Biochemist: The target is a ketosteroid isomerase-like protein from Solirubrobacter: MDLHPAMAGHLHAVTQDAHALRDVWATDGVLEFPYATADMTARIEGVDALVAYFDGARRWGDWTFTLVDEVQDEARRLIVAEIHAEAVWVETGRPYVQDYVIWMRLDEAGRIRSWREYWDKARV

The starting nanobody, numbered sequentially along its chain, is: QVQLQESGGGLVQAGGSLRLSCKASGITFSYYIMTWYRQAPGKERELVALIPSSGTIYTVDSVKGRFTISRDNVQNTVYLEMNNLKPEDTAVYYCNAERGFNVPGYWGQGTQVTVSS

Predicted structure:
């Protein structure tokens, strides 16, 4: 089972080349972190902000992403996915393991309009 | 101990200029995204500008062309150059440092900017 192409494009962009976000995101797309606390970024509006945010924010490397399960609602252009992720902390080489839930909505052109990302803060 | 110290706020007349500084200690500054936020009375805190270690800049439309963010990775300092200030720019300005990807960041205590007409 493979990741949805837009989801794979986003994950490649944020881990490899933030400028590639422009090929995948709607210009006015919004990324949200609903579990963010007051000391975290909770919302990023627009692809220019997304590029700046992810360009050079490097705490992990050697990323792998595995699709665990997904549900699609084609009428709403909604994909909900469980993604297992493994990486290492760049400063220490310490393993990082995370399990994400992503609620992604696409526009009519198939670009990301909304991305809601849920993670386990205890694992960070 | 991580510490972010803002300075450079104050009272200025409309059309004037201020330069905010935020000096960071206790972090490896080059790994951090530096962001200026502001909060006016009775409003939610809003992003003003951000600059990652790569130097790619984002500035919100309401201040674009008037405010410039920059960083000095040798002095561990981020700046916000504010020109042509307007009364609606009146707010407490906060410096934020984060590594991104859902990791808690650090906040300064804020510096007041007041623009009188």
């Amino acid at each position: 089972m493979d990741l949805h192409p837009a989801m794979a494009g986003h994950l490649h962009a944020v881990t490899q080349d933030a400028h590639a976000l422009r090929d995948v995101w709607a210009t006015d797309g919004v990324l949200e972190f609903p579990y963010a606390t007051a000391d975290m970024t909770a919302r990023i509006e627009g692809v220019d902000a997304l590029v700046a945010y992810f360009d050079g924010a490097r705490r992990w490397g050697d990323w792998t992403f595995t699709l665990v399960d997904e549900v699609q609602d084609e009428a709403r252009r909604l994909i909900v996915a469980e993604i297992h992720a493994e990486a290492v902390w760049v400063e220490t080489g310490r393993p990082y393991v995370q399990d994400y839930v992503i609620w992604m909505r696409l526009d009519e052109a198939g670009r990301i309009r909304s991305w809601r990302e849920y993670w386990d803060k205890a694992r960070v | 101990q991580v510490q972010l110290q803002e300075s450079g706020g104050g009272l200025v007349q409309a059309g004037g200029s201020l330069r905010l500084s935020c000096k960071a200690s206790g972090i490896t500054f080059s790994y951090y995204i530096m962001t200026w936020y502001r909060q006016a009375p009775g409003k939610e805190r809003e992003l003003v500008a951000l600059i990652p270690s790569s130097g790619t800049i984002y500035t919100v439309d309401s201040v674009k062309g008037r405010f410039t963010i920059s960083r000095d990775n040798v002095q561990n300092t981020v700046y916000l150059e504010m020109n042509n200030l307007k009364p609606e720019d009146t707010a407490v300005y906060y410096c934020n440092a984060e590594r991104g990807f859902n990791v808690p960041g650090y906040w300064g205590q804020g510096t007041q900017v007041t623009v009188s007409s």

Structural biologist: Every structure and binding outcome here is predicted, not measured.

Biochemist: What does Y58R/N102E do in the first round?

Structural biologist: Predicted affinity is far lower, so the start remains the baseline. Binder Y58 originally rests against target D48 and A49, and N102 against target F33 and W119. The variant cannot be placed reliably, leaving it unclear which new charge is responsible.

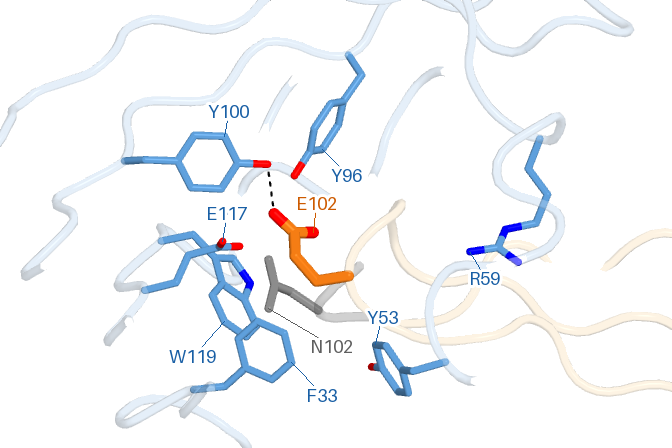
N102E, with the old side chain gray, the new one orange, and target residues including F33 and W119 blue. These views use one predicted model apiece and draw its polar contacts as dashes; a bond that most other predictions lack is treated as absent in the text.

Biochemist: And L50P/S54L, in CDR2?

Structural biologist: The calculation strongly disfavors the pair. Binder L50 lies against target A52 and Y53, while S54 hydrogen-bonds to target D55. No dependable pose emerges afterward. Proline may distort the backbone, and leucine lacks serine's hydroxyl, but their effects cannot be separated.

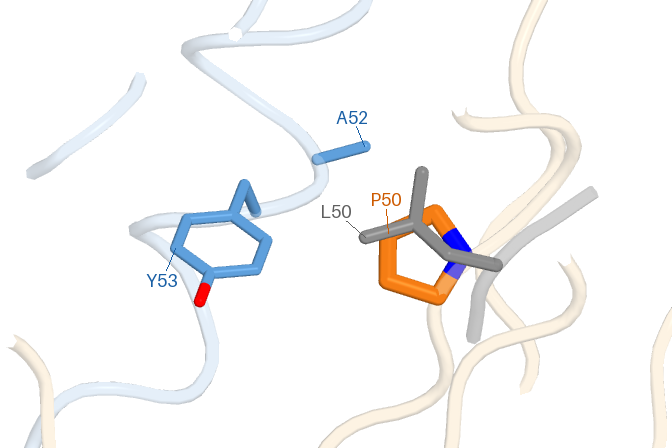
L50P beside target A52 and Y53.

Biochemist: What about S54K alone?

Structural biologist: It is predicted to bind worse. The hydrogen bond to target D55 goes, and lysine only grazes D55 and G56, forming no salt bridge. Binder P52 also loses contacts. A short, well-placed hydroxyl seems more useful here than an opposite charge.

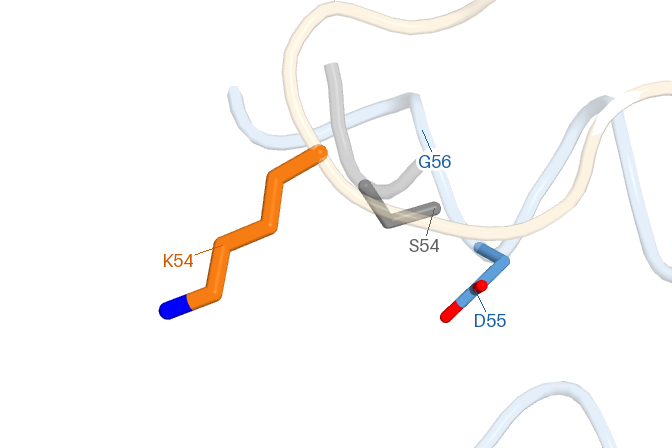
S54K with target D55 and G56.

Biochemist: How does V103A fare in CDR3?

Structural biologist: Predicted affinity is higher, and it joins the baseline. Valine leans on target R59 and W60, whereas alanine only brushes target D39, M40 and R59. Binder S53 gains a hydrogen bond to the backbone of target A57. Perhaps less bulk lets the loops settle more comfortably.

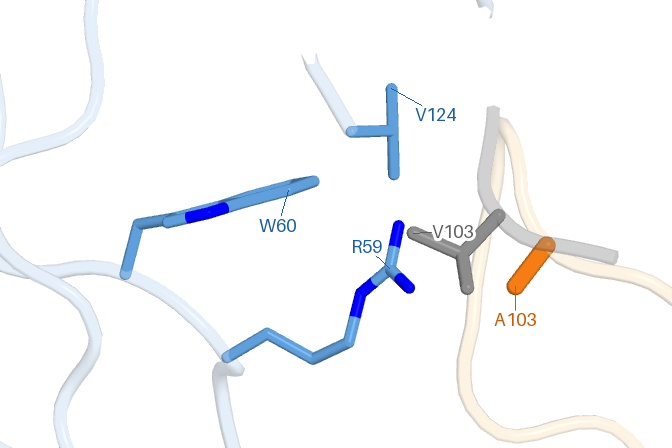
V103A near target R59, W60 and V124.

Biochemist: What happens with T56S?

Structural biologist: It is predicted to weaken binding greatly. The CDR2 threonine both fits against the target and hydrogen-bonds to its D55. Serine keeps the hydroxyl, so the missing methyl may supply packing or orient that bond, though there is no trustworthy pose to confirm this.

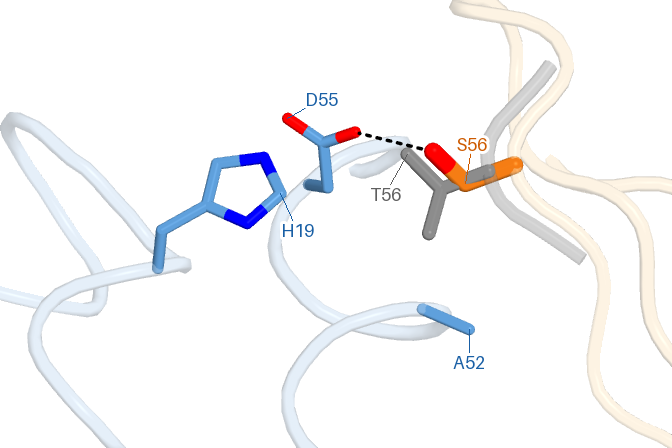
T56S among target H19, A52 and D55.

Biochemist: And E98R, in CDR3?

Structural biologist: That is predicted to destabilize the complex severely, with no reliable placement. Binder E98 hydrogen-bonds to target T41 and Y53. Arginine is longer and donates hydrogen bonds where glutamate accepts them, so it probably cannot serve those hydroxyls in the same way.

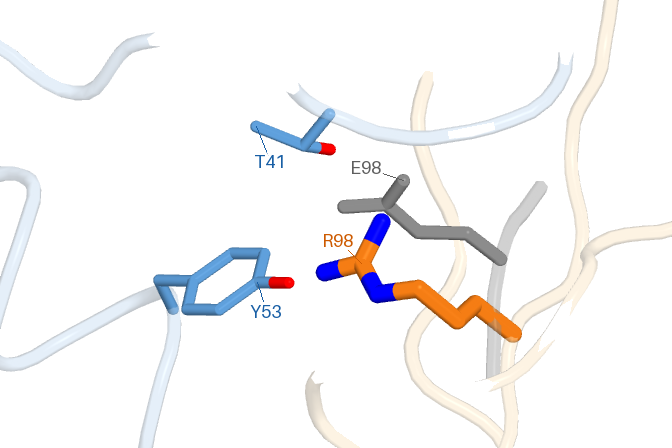
E98R with target T41 and Y53.

Biochemist: What does Y58W give?

Structural biologist: Much lower predicted affinity. Tryptophan meets target D48 and A49 just as tyrosine does, but binder T56 loses packing against target D55, and binder F101 loses contacts with target R59 and W60. The larger ring may shift the nanobody at a cost that new contacts elsewhere cannot repay.

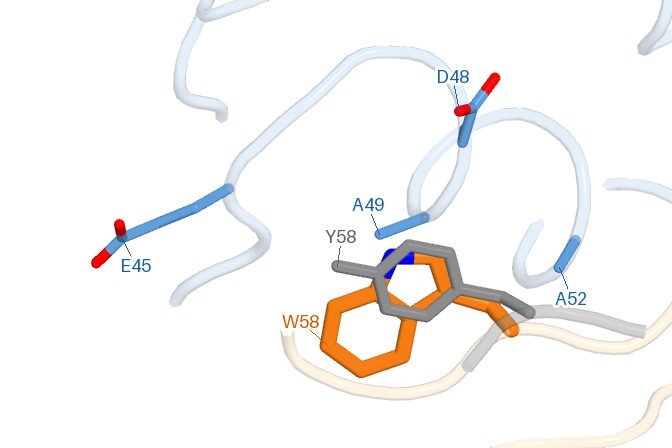
Y58W beside target D48, A49 and A52.

Biochemist: How about P104R?

Structural biologist: It is predicted to bind far worse. Proline skims target D39 and M40, and arginine makes a salt bridge with that aspartate. However, binder P52 loses its packing and S53 its bond to target A57. Replacing a rigid residue may unsettle the loop and, with it, the wider fit.

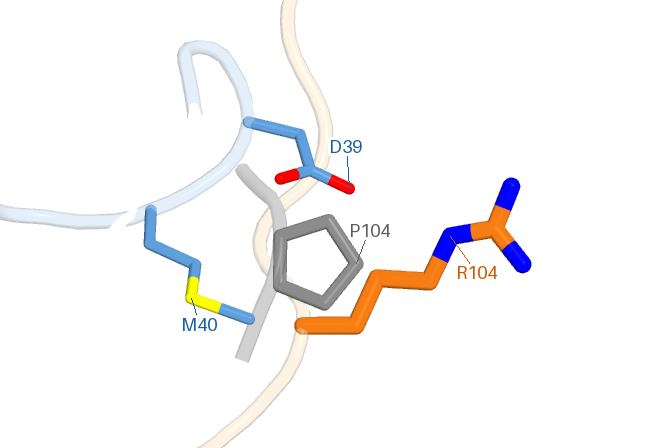
P104R next to target D39 and M40.

Biochemist: What comes of P52G/F101P?

Structural biologist: The calculation favors the pair, and both edits are carried forward. Glycine largely gives up proline's contacts with target A52 and D55. Binder P101 keeps phenylalanine's contacts with target F33, Y53 and F54, though not W60, and the backbone of binder G100 gains a hydrogen bond to target Y53. A looser CDR2 or a stiffer CDR3 could help, but neither edit can be credited alone.

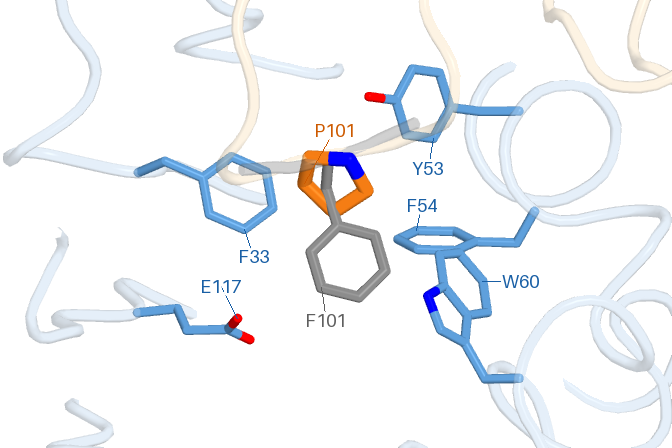
F101P among target F33, Y53, F54 and W60.

Biochemist: What does Y58R/N102E do on this baseline?

Structural biologist: Predicted affinity is again far lower. Arginine retains tyrosine's contacts with target D48 and A49. Where binder N102 touches target W119, glutamate also reaches target W60 and V124 and hydrogen-bonds to target Y96 and Y100, but sits close to target E117. Like charges in aromatic surroundings could be costly, although the arginine may contribute too.

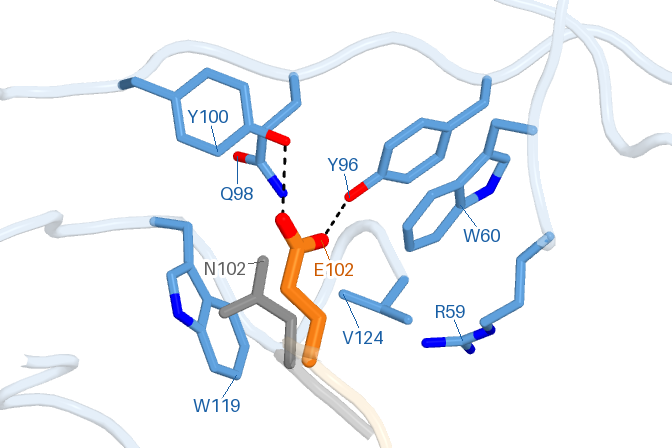
N102E with target W60, Y96, Y100 and W119.

Biochemist: And G105H?

Structural biologist: It is predicted to strengthen binding and enters the baseline. Histidine preserves glycine's backbone hydrogen bond with target D39, lies along target D39, M40 and T41, and hydrogen-bonds to both the backbone and side chain of that threonine. These gains apparently outweigh losses that include the salt bridge from binder R99 to target E91.

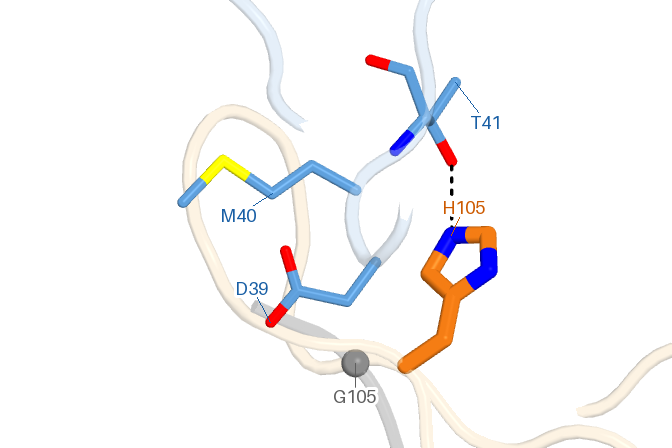
G105H alongside target D39, M40 and T41.

Biochemist: Where does G52H/S53F lead?

Structural biologist: It is heavily disfavored by the calculation, and no credible pose results. In the baseline, binder G52 lightly touches target A52 and D55, and S53 hydrogen-bonds to the backbone of target A57. Two rings may simply crowd this turn.

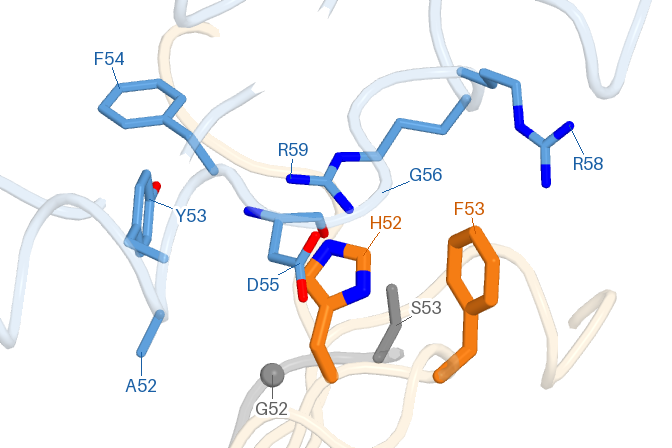
G52H/S53F near target A52, D55 and G56.

Biochemist: What about I33Q/T56N?

Structural biologist: The pair is predicted to bind much worse. Glutamine in CDR1 contacts target Y53, as isoleucine does. Asparagine keeps threonine's hydrogen bond to target D55 and adds one to target H19, but loses target V51, while binder S54 loses contacts with D55. With other polar contacts gained, this doesn't readily explain so large a drop.

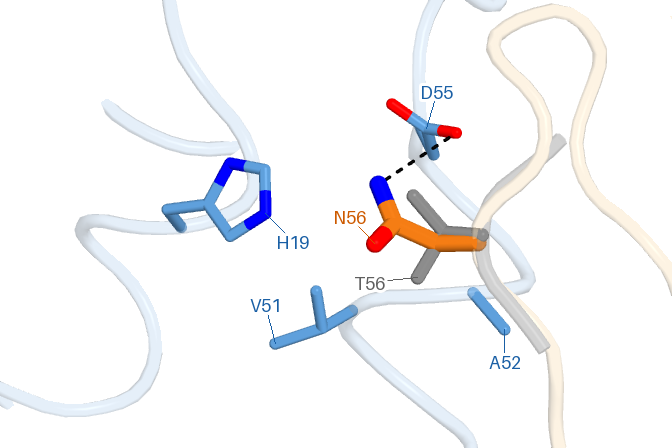
T56N among target H19, V51, A52 and D55.

Biochemist: How does the round with A103Y go?

Structural biologist: Predicted affinity is lower, so alanine stays. Tyrosine reaches target W60, which alanine does not, but binder P101 loses its backbone hydrogen bond to target R59. As with valine, bulk here seems to compromise the fit elsewhere.

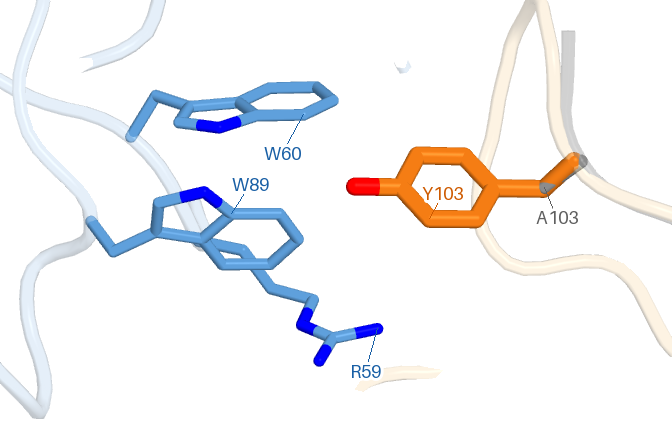
A103Y with target R59, W60 and W89.

Biochemist: And L50I/P101Y?

Structural biologist: Together they are predicted to weaken binding. Isoleucine keeps leucine's contact with target A52 but loses Y53. Tyrosine gives up proline's packing against target F33 and Y53, reaches target W60 and Y100, and hydrogen-bonds to target E117. Poorer coverage of target Y53 may matter, through either edit.

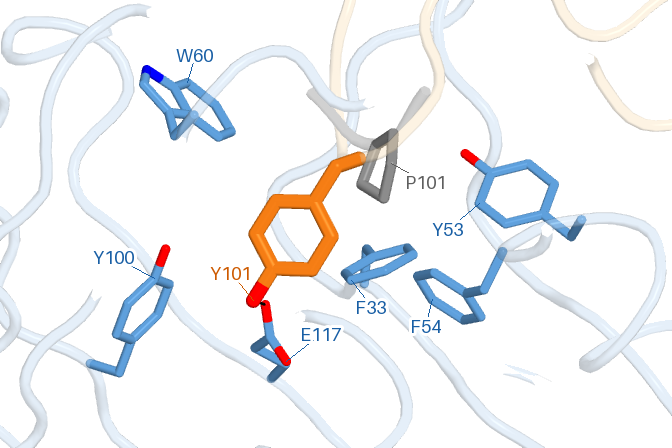
P101Y among target F33, Y53, W60 and E117.

Biochemist: What does E98L do?

Structural biologist: It is predicted to destabilize the complex. Leucine still lies against target Y53 but cannot make glutamate's hydrogen bonds to it or to target T41. Taken with the arginine result, that suggests this site prefers a hydrogen-bond acceptor.

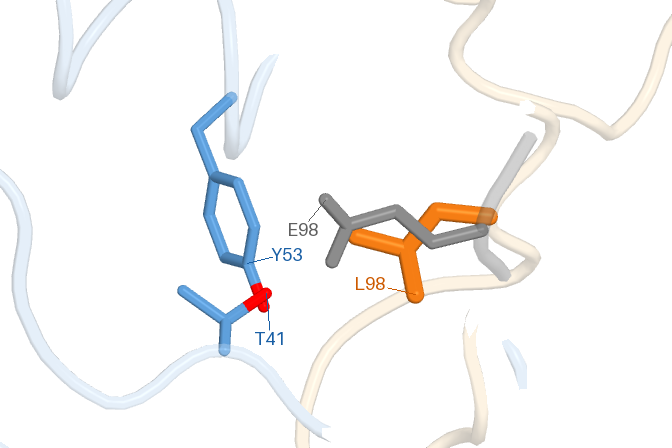
E98L beside target T41 and Y53.

Biochemist: Which design is best overall?

Structural biologist: The one carrying P52G/F101P/V103A/G105H, which has a confidently modelled interface and is predicted to bind far better than the start: QVQLQESGGGLVQAGGSLRLSCKASGITFSYYIMTWYRQAPGKERELVALIGSSGTIYTVDSVKGRFTISRDNVQNTVYLEMNNLKPEDTAVYYCNAERGPNAPHYWGQGTQVTVSS

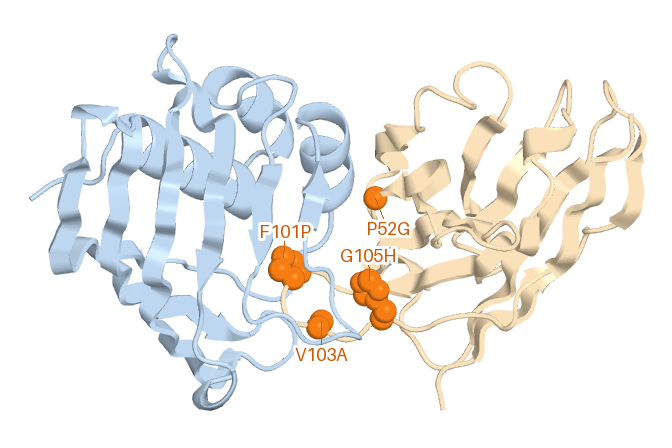
The final complex, with the target pale blue, the binder pale orange, and side chains that differ from the start as orange spheres.

Biochemist: So what does this target want from a binder?

Structural biologist: In CDR3, the predictions favor glutamate at 98 bonding to target T41 and Y53, a small residue at 103, and histidine at 105 along target D39 to T41. Proline at 101, favored together with glycine at 52, meets the target's aromatic F33, Y53 and F54. Binder R99 and N102 engage target R59, with N102 also against target W119.

In CDR2, they favor short hydroxyl-bearing residues along target D55 to A57: serines at 53 and 54, and specifically threonine at 56. Binder I33 and L50 provide nonpolar cover for target Y53, and binder Y58 rests on target D48 and A49.

They disfavor extra bulk at 58 or 103, long positive side chains at 54, 98 or 104, and leucine at 98. Rings at 52 and 53 and an acid at 102 also look risky, though that evidence comes from paired edits. A new contact, even a salt bridge, can accompany lower predicted affinity, so each edit needs judging by its effect on the whole interface.